# Fitting a nanobody to an EthD domain

How does a protein grip a patch of mostly greasy side chains with charged ones scattered among them? Hydrophobic surfaces must fit closely, while any polar group buried along the way needs a partner to replace the water it loses. That was the problem posed by a site of helices and strands on an EthD domain-containing protein from Xylariales fungi.

The target: MASAVVPSNVKQPVRITFFMKKKNNLSHEEFHKYWSEEHSKIFLSVPIVRRNIIRYSQFHSDNSIDLTKFGVGMVGYDGGATMWANNMDELLAVFIDQDYLRTVVLDEEKFFNRTEVVAMFGWDEDKWENVNAS

The starting binder, a nanobody: QVQLQESGGGLVQPGGSLRLSCAASGRDLRILGMSWFRQAPGKEREFVATANLLINALFYADSVQGRFTVSRDNAKNTVYLQMNSLKPEDTAVYYCAIFALSVGSSKLWYWGQGTQVTVSS

This is the structural model for those sequences.
Amino acid sequence: MASAVVPSNVKQPVRITFFMKKKNNLSHEEFHKYWSEEHSKIFLSVPIVRRNIIRYSQFHSDNSIDLTKFGVGMVGYDGGATMWANNMDELLAVFIDQDYLRTVVLDEEKFFNRTEVVAMFGWDEDKWENVNAS
Amino acid sequence: QVQLQESGGGLVQPGGSLRLSCAASGRDLRILGMSWFRQAPGKEREFVATANLLINALFYADSVQGRFTVSRDNAKNTVYLQMNSLKPEDTAVYYCAIFALSVGSSKLWYWGQGTQVTVSS
């Protein structure tokens, strides 16, 4: 069983972000629309997702922002799918579940290149939030 | 780096049998799931079977239940798909897919190149 590096006496959710590149035959607008509107429904329809995932968010790359002219390195991904779970076992169990495999995995083949996906595992530590910002 | 080696496809008559294999290798490889998918010409890829290694359970698509069997050789990180009582509608390219952790890899999903299975008289 995979162990997270999360300290054992601190109870906090774990997270994964999958970074993805869109398929070449889709425009950026087509990719972001399908992911946001169609794929999200499919992902959230899966029973194990509803049981094990406590938060799901989509990070959509804004292609109009390019900081490389200022010397800032920019990653070459079109989106980041982020999921949180109470522990690593419950998180990883989602990705090998038969309902997930027969639905979500097959839908993903339609809009991004699964062979180019990379992942970042970890946890969040909230240090401050400006509740008055708007 | 993780590598997959698929084999076992071919041409067979209806009612016949084939055994597909998918061997995985990698540094400190921990496999969490080993699955088979298939795609017939002009059709969408579909789920066939999986070995869920977190709960030690096997699952099959309804269309293959009772005819196909998944088995494992844990010592070799290999999954097999025994296909019996083959029908023309089983004709497809069969893909092995694994979900795994490995030292030195930033990927979690690995797909084989596919193996053709053709069932025809």

Residues are numbered sequentially along each chain, with no antibody numbering scheme. All structures and binding effects here are computed estimates that experiments would have to confirm.

In the starting model, the nanobody's framework and its three binding loops (CDR1, CDR2 and CDR3) covered a helical stretch of the target from Leu92 to Leu106. CDR3 also reached the target's strand residues Phe18 and Ala119. Every mutation below was made in the binder, on the best design so far.

Trial 1. L32W enlarged a CDR1 leucine resting on target Leu92 and Ile96, while S106N replaced a CDR3 serine whose backbone hydrogen-bonded to that of target Ala119. Together they gave no real shift in predicted binding, and the starting design stayed. Trp32 met the same partners, so its extra bulk apparently bought little. Asn106 lacked the backbone bond and only grazed target Val117 and Val118.

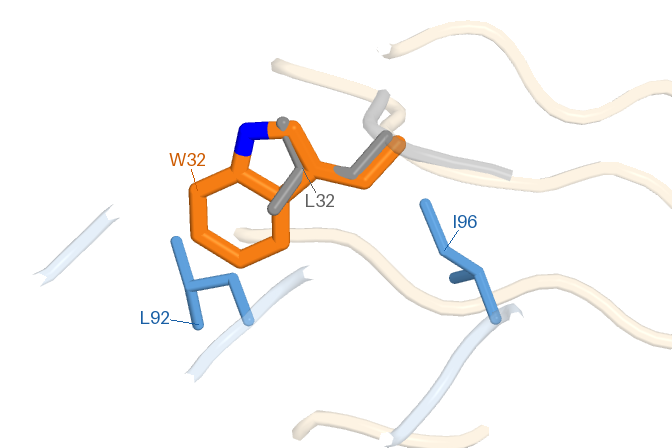
L32W beside target Leu92 and Ile96, with the old side chain gray, the new one orange and target residues blue. Here and below, any dashes link polar atoms that lie close in one sampled model; the text goes by what most predictions agree on, which may be fewer bonds.

Trial 2. S35T altered a CDR1 serine that brushed target Leu101, and F99P replaced a CDR3 ring nestled against target Leu92, Phe95 and Ile96. The pair was predicted to be highly detrimental to binding. No reliable bound arrangement emerged. Proline would remove much hydrophobic surface and constrain the backbone, although the threonine may have contributed too.

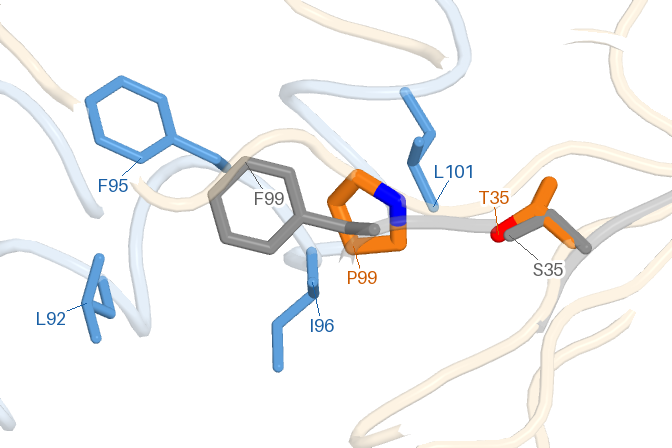
F99P and S35T laid onto the earlier design's pose, near target Leu92, Phe95, Ile96 and Leu101.

Trial 3. Next came R30W, at a CDR1 arginine touching target Met1, and S35M, at the serine near target Leu101. The predicted call was sharply reduced binding. The nanobody could not be placed with confidence, so any explanation is tentative, but methionine may have been too long for the serine's space.

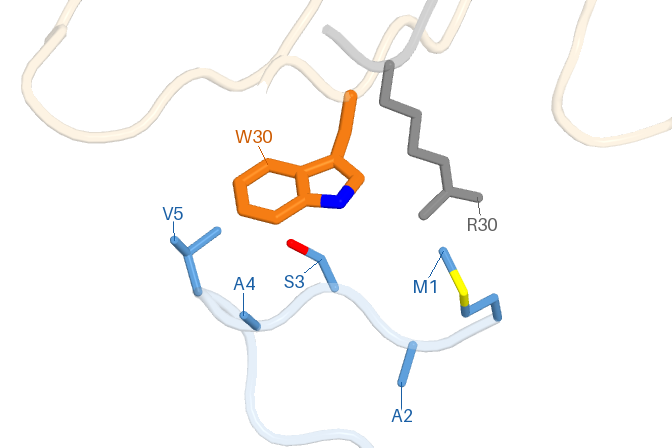
R30W near the target's first residues, Met1 to Val5.

Trial 4. R30K changed the arginine beside target Met1, and L32Q made the leucine on target Leu92 and Ile96 polar. Predicted binding stayed about level, and neither was kept. Lys30 had no lasting partner, and Gln32 retained only Ile96, suggesting that the lost contacts mattered little.

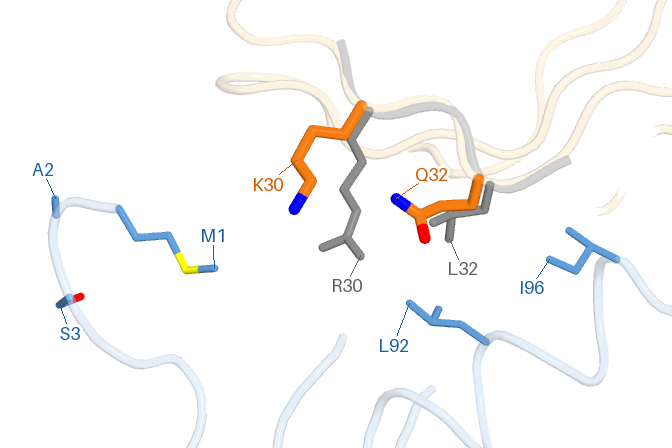
L32Q and R30K with target Met1, Leu92 and Ile96.

Trial 5. F59N replaced a CDR2 ring lying against target Gln98, and K107T shortened a CDR3 lysine hydrogen-bonded to the backbone of target Thr115. The pair was likely neutral for binding, by prediction, and was not carried forward. Asn59 still met Gln98, while Thr107 bonded to the backbone of target Val117 instead. Both positions seemed able to accommodate smaller polar residues.

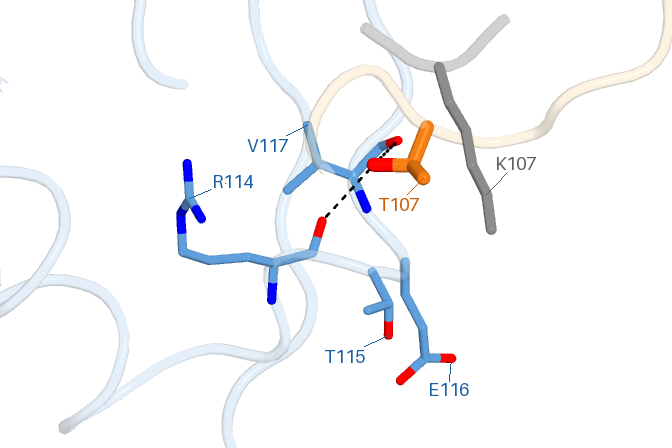
K107T alongside target Arg114 to Val117.

Trial 6. S35L enlarged the serine near target Leu101. L101F changed the binder's own Leu101, a CDR3 residue without a consistent target contact. The verdict was a large drop in predicted binding, with no trustworthy model of the complex. Another enlargement of Ser35 had accompanied a collapse, which strengthened the suspicion of crowding there.

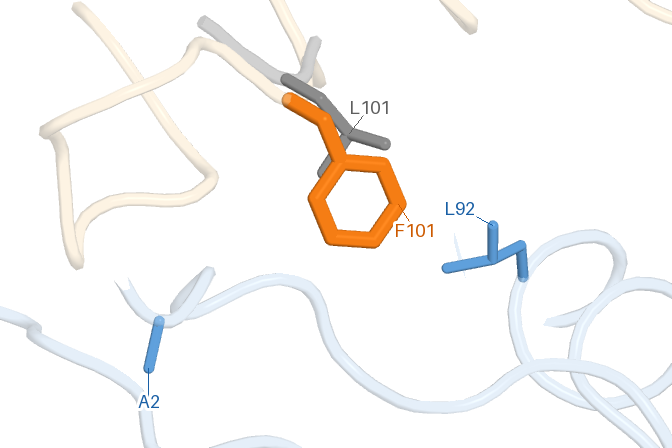
L101F near target Ala2 and Leu92.

Trial 7. R30I, S35V and F59E changed the residues next to target Met1, Leu101 and Gln98, respectively. They brought a steep decline in predicted binding and left the binder's position uncertain. All four replacements of Ser35 had now fared badly, though never alone. Even valine might have been too bulky, and the other two mutations could not be cleared.

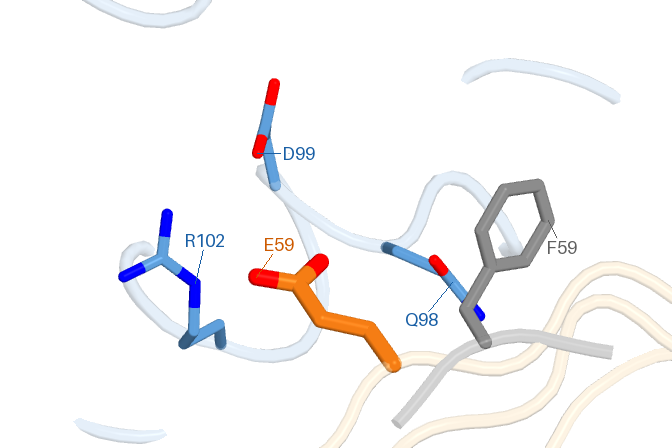
F59E near target Gln98, Asp99 and Arg102.

Trial 8. R30I and S106N, at the contacts with target Met1 and Ala119, were joined by L108K, at a CDR3 leucine lying on target Phe18 and Ala119. The set was expected to be very harmful to binding, and no dependable complex was found. Since S106N had been tolerated in trial 1, a lysine charge against a hydrophobic patch was a plausible cause, though R30I remained a suspect.

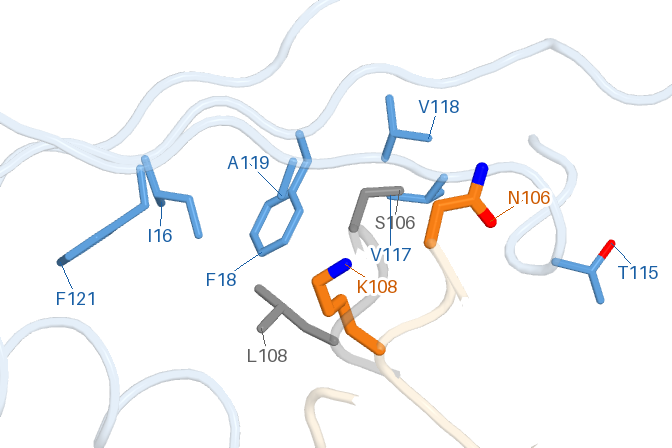
L108K and S106N beside target Phe18, Val117, Val118 and Ala119.

Trial 9. L54V trimmed a CDR2 leucine touching target Ala93 and Ile96, while F99W enlarged the ring against target Leu92, Phe95 and Ile96. The prediction was reduced binding. Val54 no longer reached Ala93, and Trp99 traded Leu92 for target Phe18. Either change could have loosened the fit against the helix.

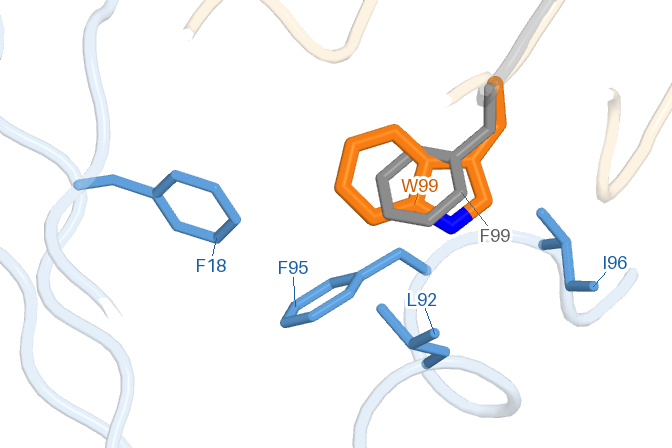
F99W among target Phe18, Leu92, Phe95 and Ile96.

Trial 10. L101F returned at the unengaged CDR3 leucine, this time with K107S, which replaced the lysine bonded to target Thr115. Predicted binding improved, and this became the best design so far. Phe101 reached target Val5 and Leu92, whereas Ser107 only skimmed target Arg114 and Val117. The added hydrophobic contact was the likelier source of the gain, and it pointed to S35L as the trouble in trial 6.

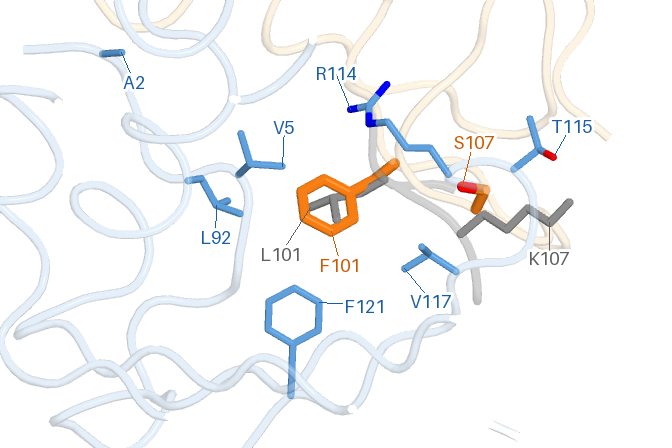
K107S and L101F with target Val5, Leu92, Arg114 and Val117.

Trial 11. G33N added a side chain to a CDR1 glycine just within reach of target Ile96. W109Y shrank a CDR3 tryptophan then touching target Phe18, Phe95, Arg114 and Val117. The pair was predicted to be detrimental to binding. Asn33 met Ile96, and Tyr109 hydrogen-bonded to the Phe95 backbone while touching target Val105 and Arg114. However, Tyr109 lacked the Phe18 and Val117 contacts, and binder Phe101 lost target Val5, so the new bond may not have repaid the lost packing.

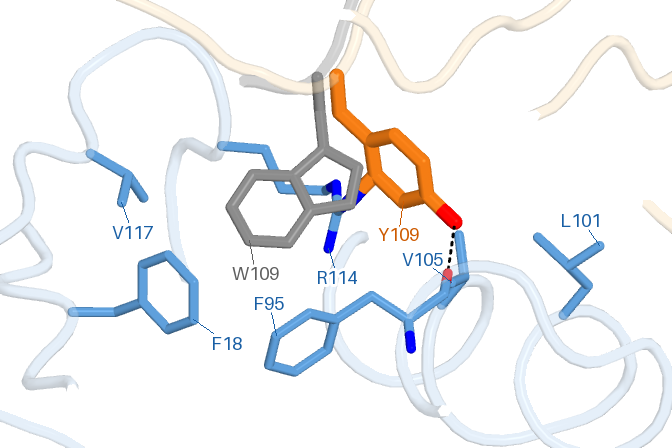
W109Y among target Phe18, Phe95, Val105, Arg114 and Val117.

Trial 12. L54R replaced the leucine now lying on target Leu92, Ala93 and Ile96. With it came S106N, at a serine now just grazing target Val117, and L108P, at the leucine on target Phe18. The predicted call was enhanced binding, and all three were carried forward. Arg54 kept Ala93 and formed a salt bridge with target Asp89. Asn106 and Pro108 made only light contacts, and binder Phe101 lost target Val5, leaving the charge pair as the most plausible, though not isolated, explanation.

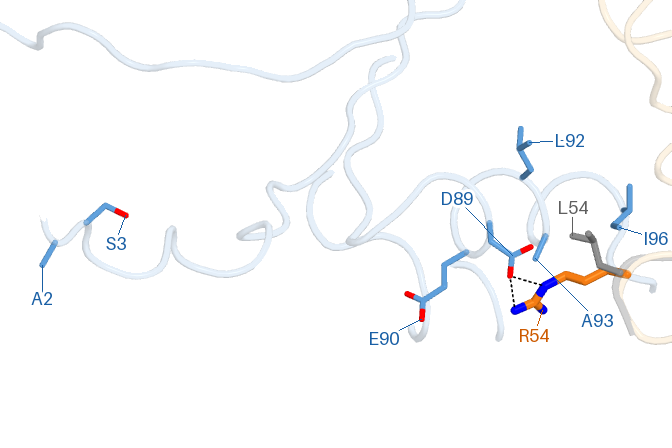
L54R near target Asp89, Leu92, Ala93 and Ile96.

Trial 13. G33L and N52R enlarged CDR1 and CDR2 residues beside target Ile96. S107W replaced a serine that now touched target Thr115 and hydrogen-bonded to the backbone of target Arg114. Predicted binding fell steeply, and no convincing complex formed. Crowding was a reasonable guess, but three enlargements at once obscured where.

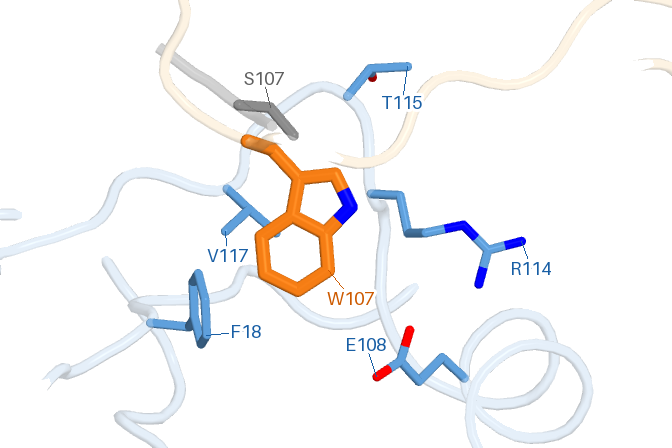
S107W near target Arg114, Thr115 and Val117.

Trial 14. L32I reshaped the leucine on target Leu92 and Ile96, and F99D put an acid in place of the ring against those residues and target Phe95. The pair was expected to damage binding severely, and the model settled on no credible arrangement. Position 32 had tolerated bigger changes, so burying a charge at 99 was the likelier cause.

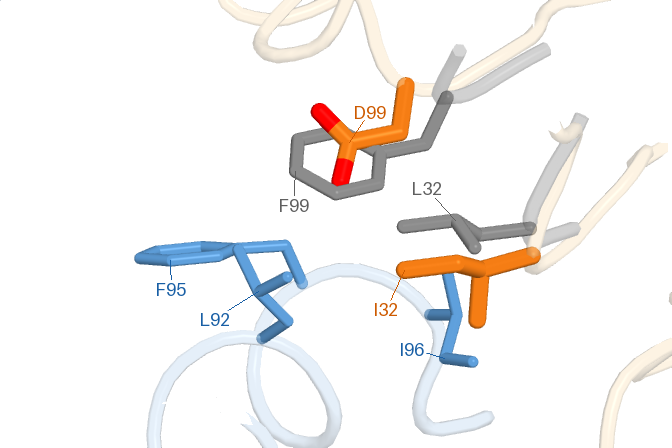
F99D and L32I laid onto the earlier design's pose, by target Leu92, Phe95 and Ile96.

Trial 15. D28G removed a CDR1 aspartate with no regular target partner, and S107K restored lysine in place of the serine by target Arg114 and Thr115. The prediction was stronger binding, making this the best design so far. Gly28 remained unengaged, but Lys107 lay against target Val118. Binder Asn106 gained the backbone bond to target Ala119, and Pro108 settled on target Phe18 and Ala119. CDR3 seemed better seated on the strand, though the credit could not be divided.

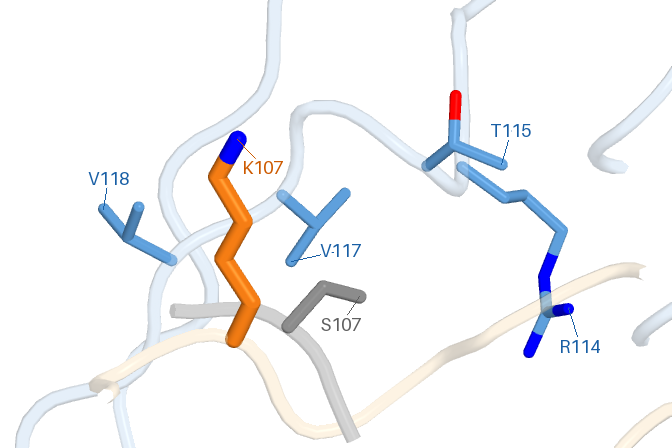
S107K alongside target Arg114, Thr115, Val117 and Val118.

Trial 16. N52K changed the asparagine against target Ile96, and N106D changed the one touching target Val118 and bonded to Ala119. The result was a large decline in predicted binding, with no secure placement of the nanobody. Each put a charge beside hydrophobic residues, where shedding water could be costly.

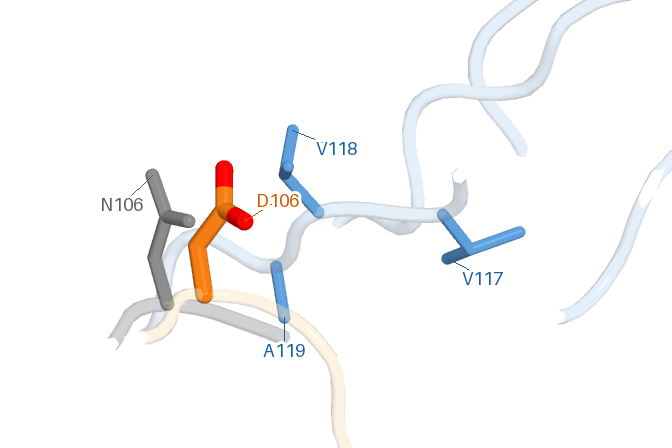
N106D laid onto the earlier design's pose, next to target Val117, Val118 and Ala119.

Trial 17. G33L, at the glycine near target Ile96, was paired with W109Y, at the tryptophan on target Phe18, Arg114 and Val117. They were predicted to be strongly detrimental to binding. Yet Tyr109 kept those partners, and Leu33 touched target Ile96 and Leu101. Binder Asn52 gained a bond to the Ile96 backbone, while Arg54 exchanged target Ala93 for Ile96. These contacts did not explain so large a loss.

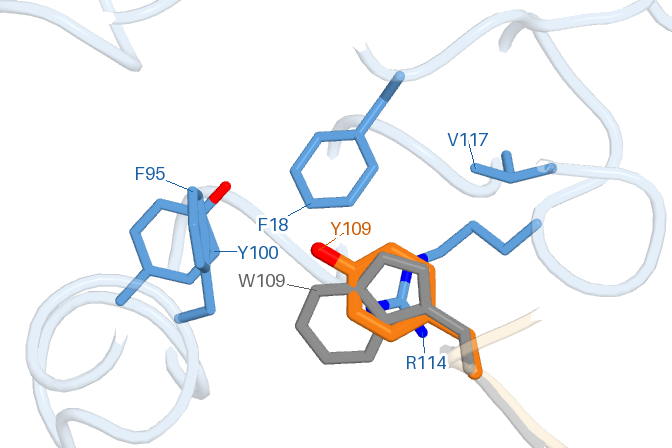
W109Y among target Phe18, Phe95, Arg114 and Val117.

The best design overall came from trial 15. It carried D28G, L54R, L101F, S106N and L108P, and was predicted to bind far better than the start, with a confidently modelled interface.

Its sequence: QVQLQESGGGLVQPGGSLRLSCAASGRGLRILGMSWFRQAPGKEREFVATANLRINALFYADSVQGRFTVSRDNAKNTVYLQMNSLKPEDTAVYYCAIFAFSVGSNKPWYWGQGTQVTVSS

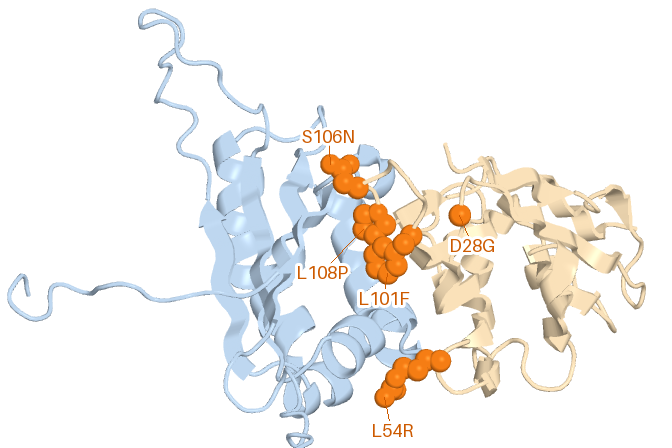
The final complex, with the target pale blue, the binder pale orange and side chains that differ from the start shown as orange spheres.

For this target, the predictions favor hydrophobic cover over the helical patch. Binder Phe99 sat against target Leu92, Phe95 and Ile96, with Phe101 adding contact to Leu92. The framework's Phe37, Phe47 and Trp111, never varied, covered much of the stretch from target Leu101 to Glu109. At the edge, binder position 54 suited an arginine able to reach target Asp89.

On the strand side, the predictions favor a backbone bond from binder position 106 to target Ala119, a nonpolar residue at 108 against target Phe18, and tryptophan at 109. Binder positions 32, 59 and 107 looked more forgiving. They argue against enlarging Gly33 or Ser35, replacing Phe99, or placing charges at 52, 106 or 108, although each warning rests on mutations tested in combination.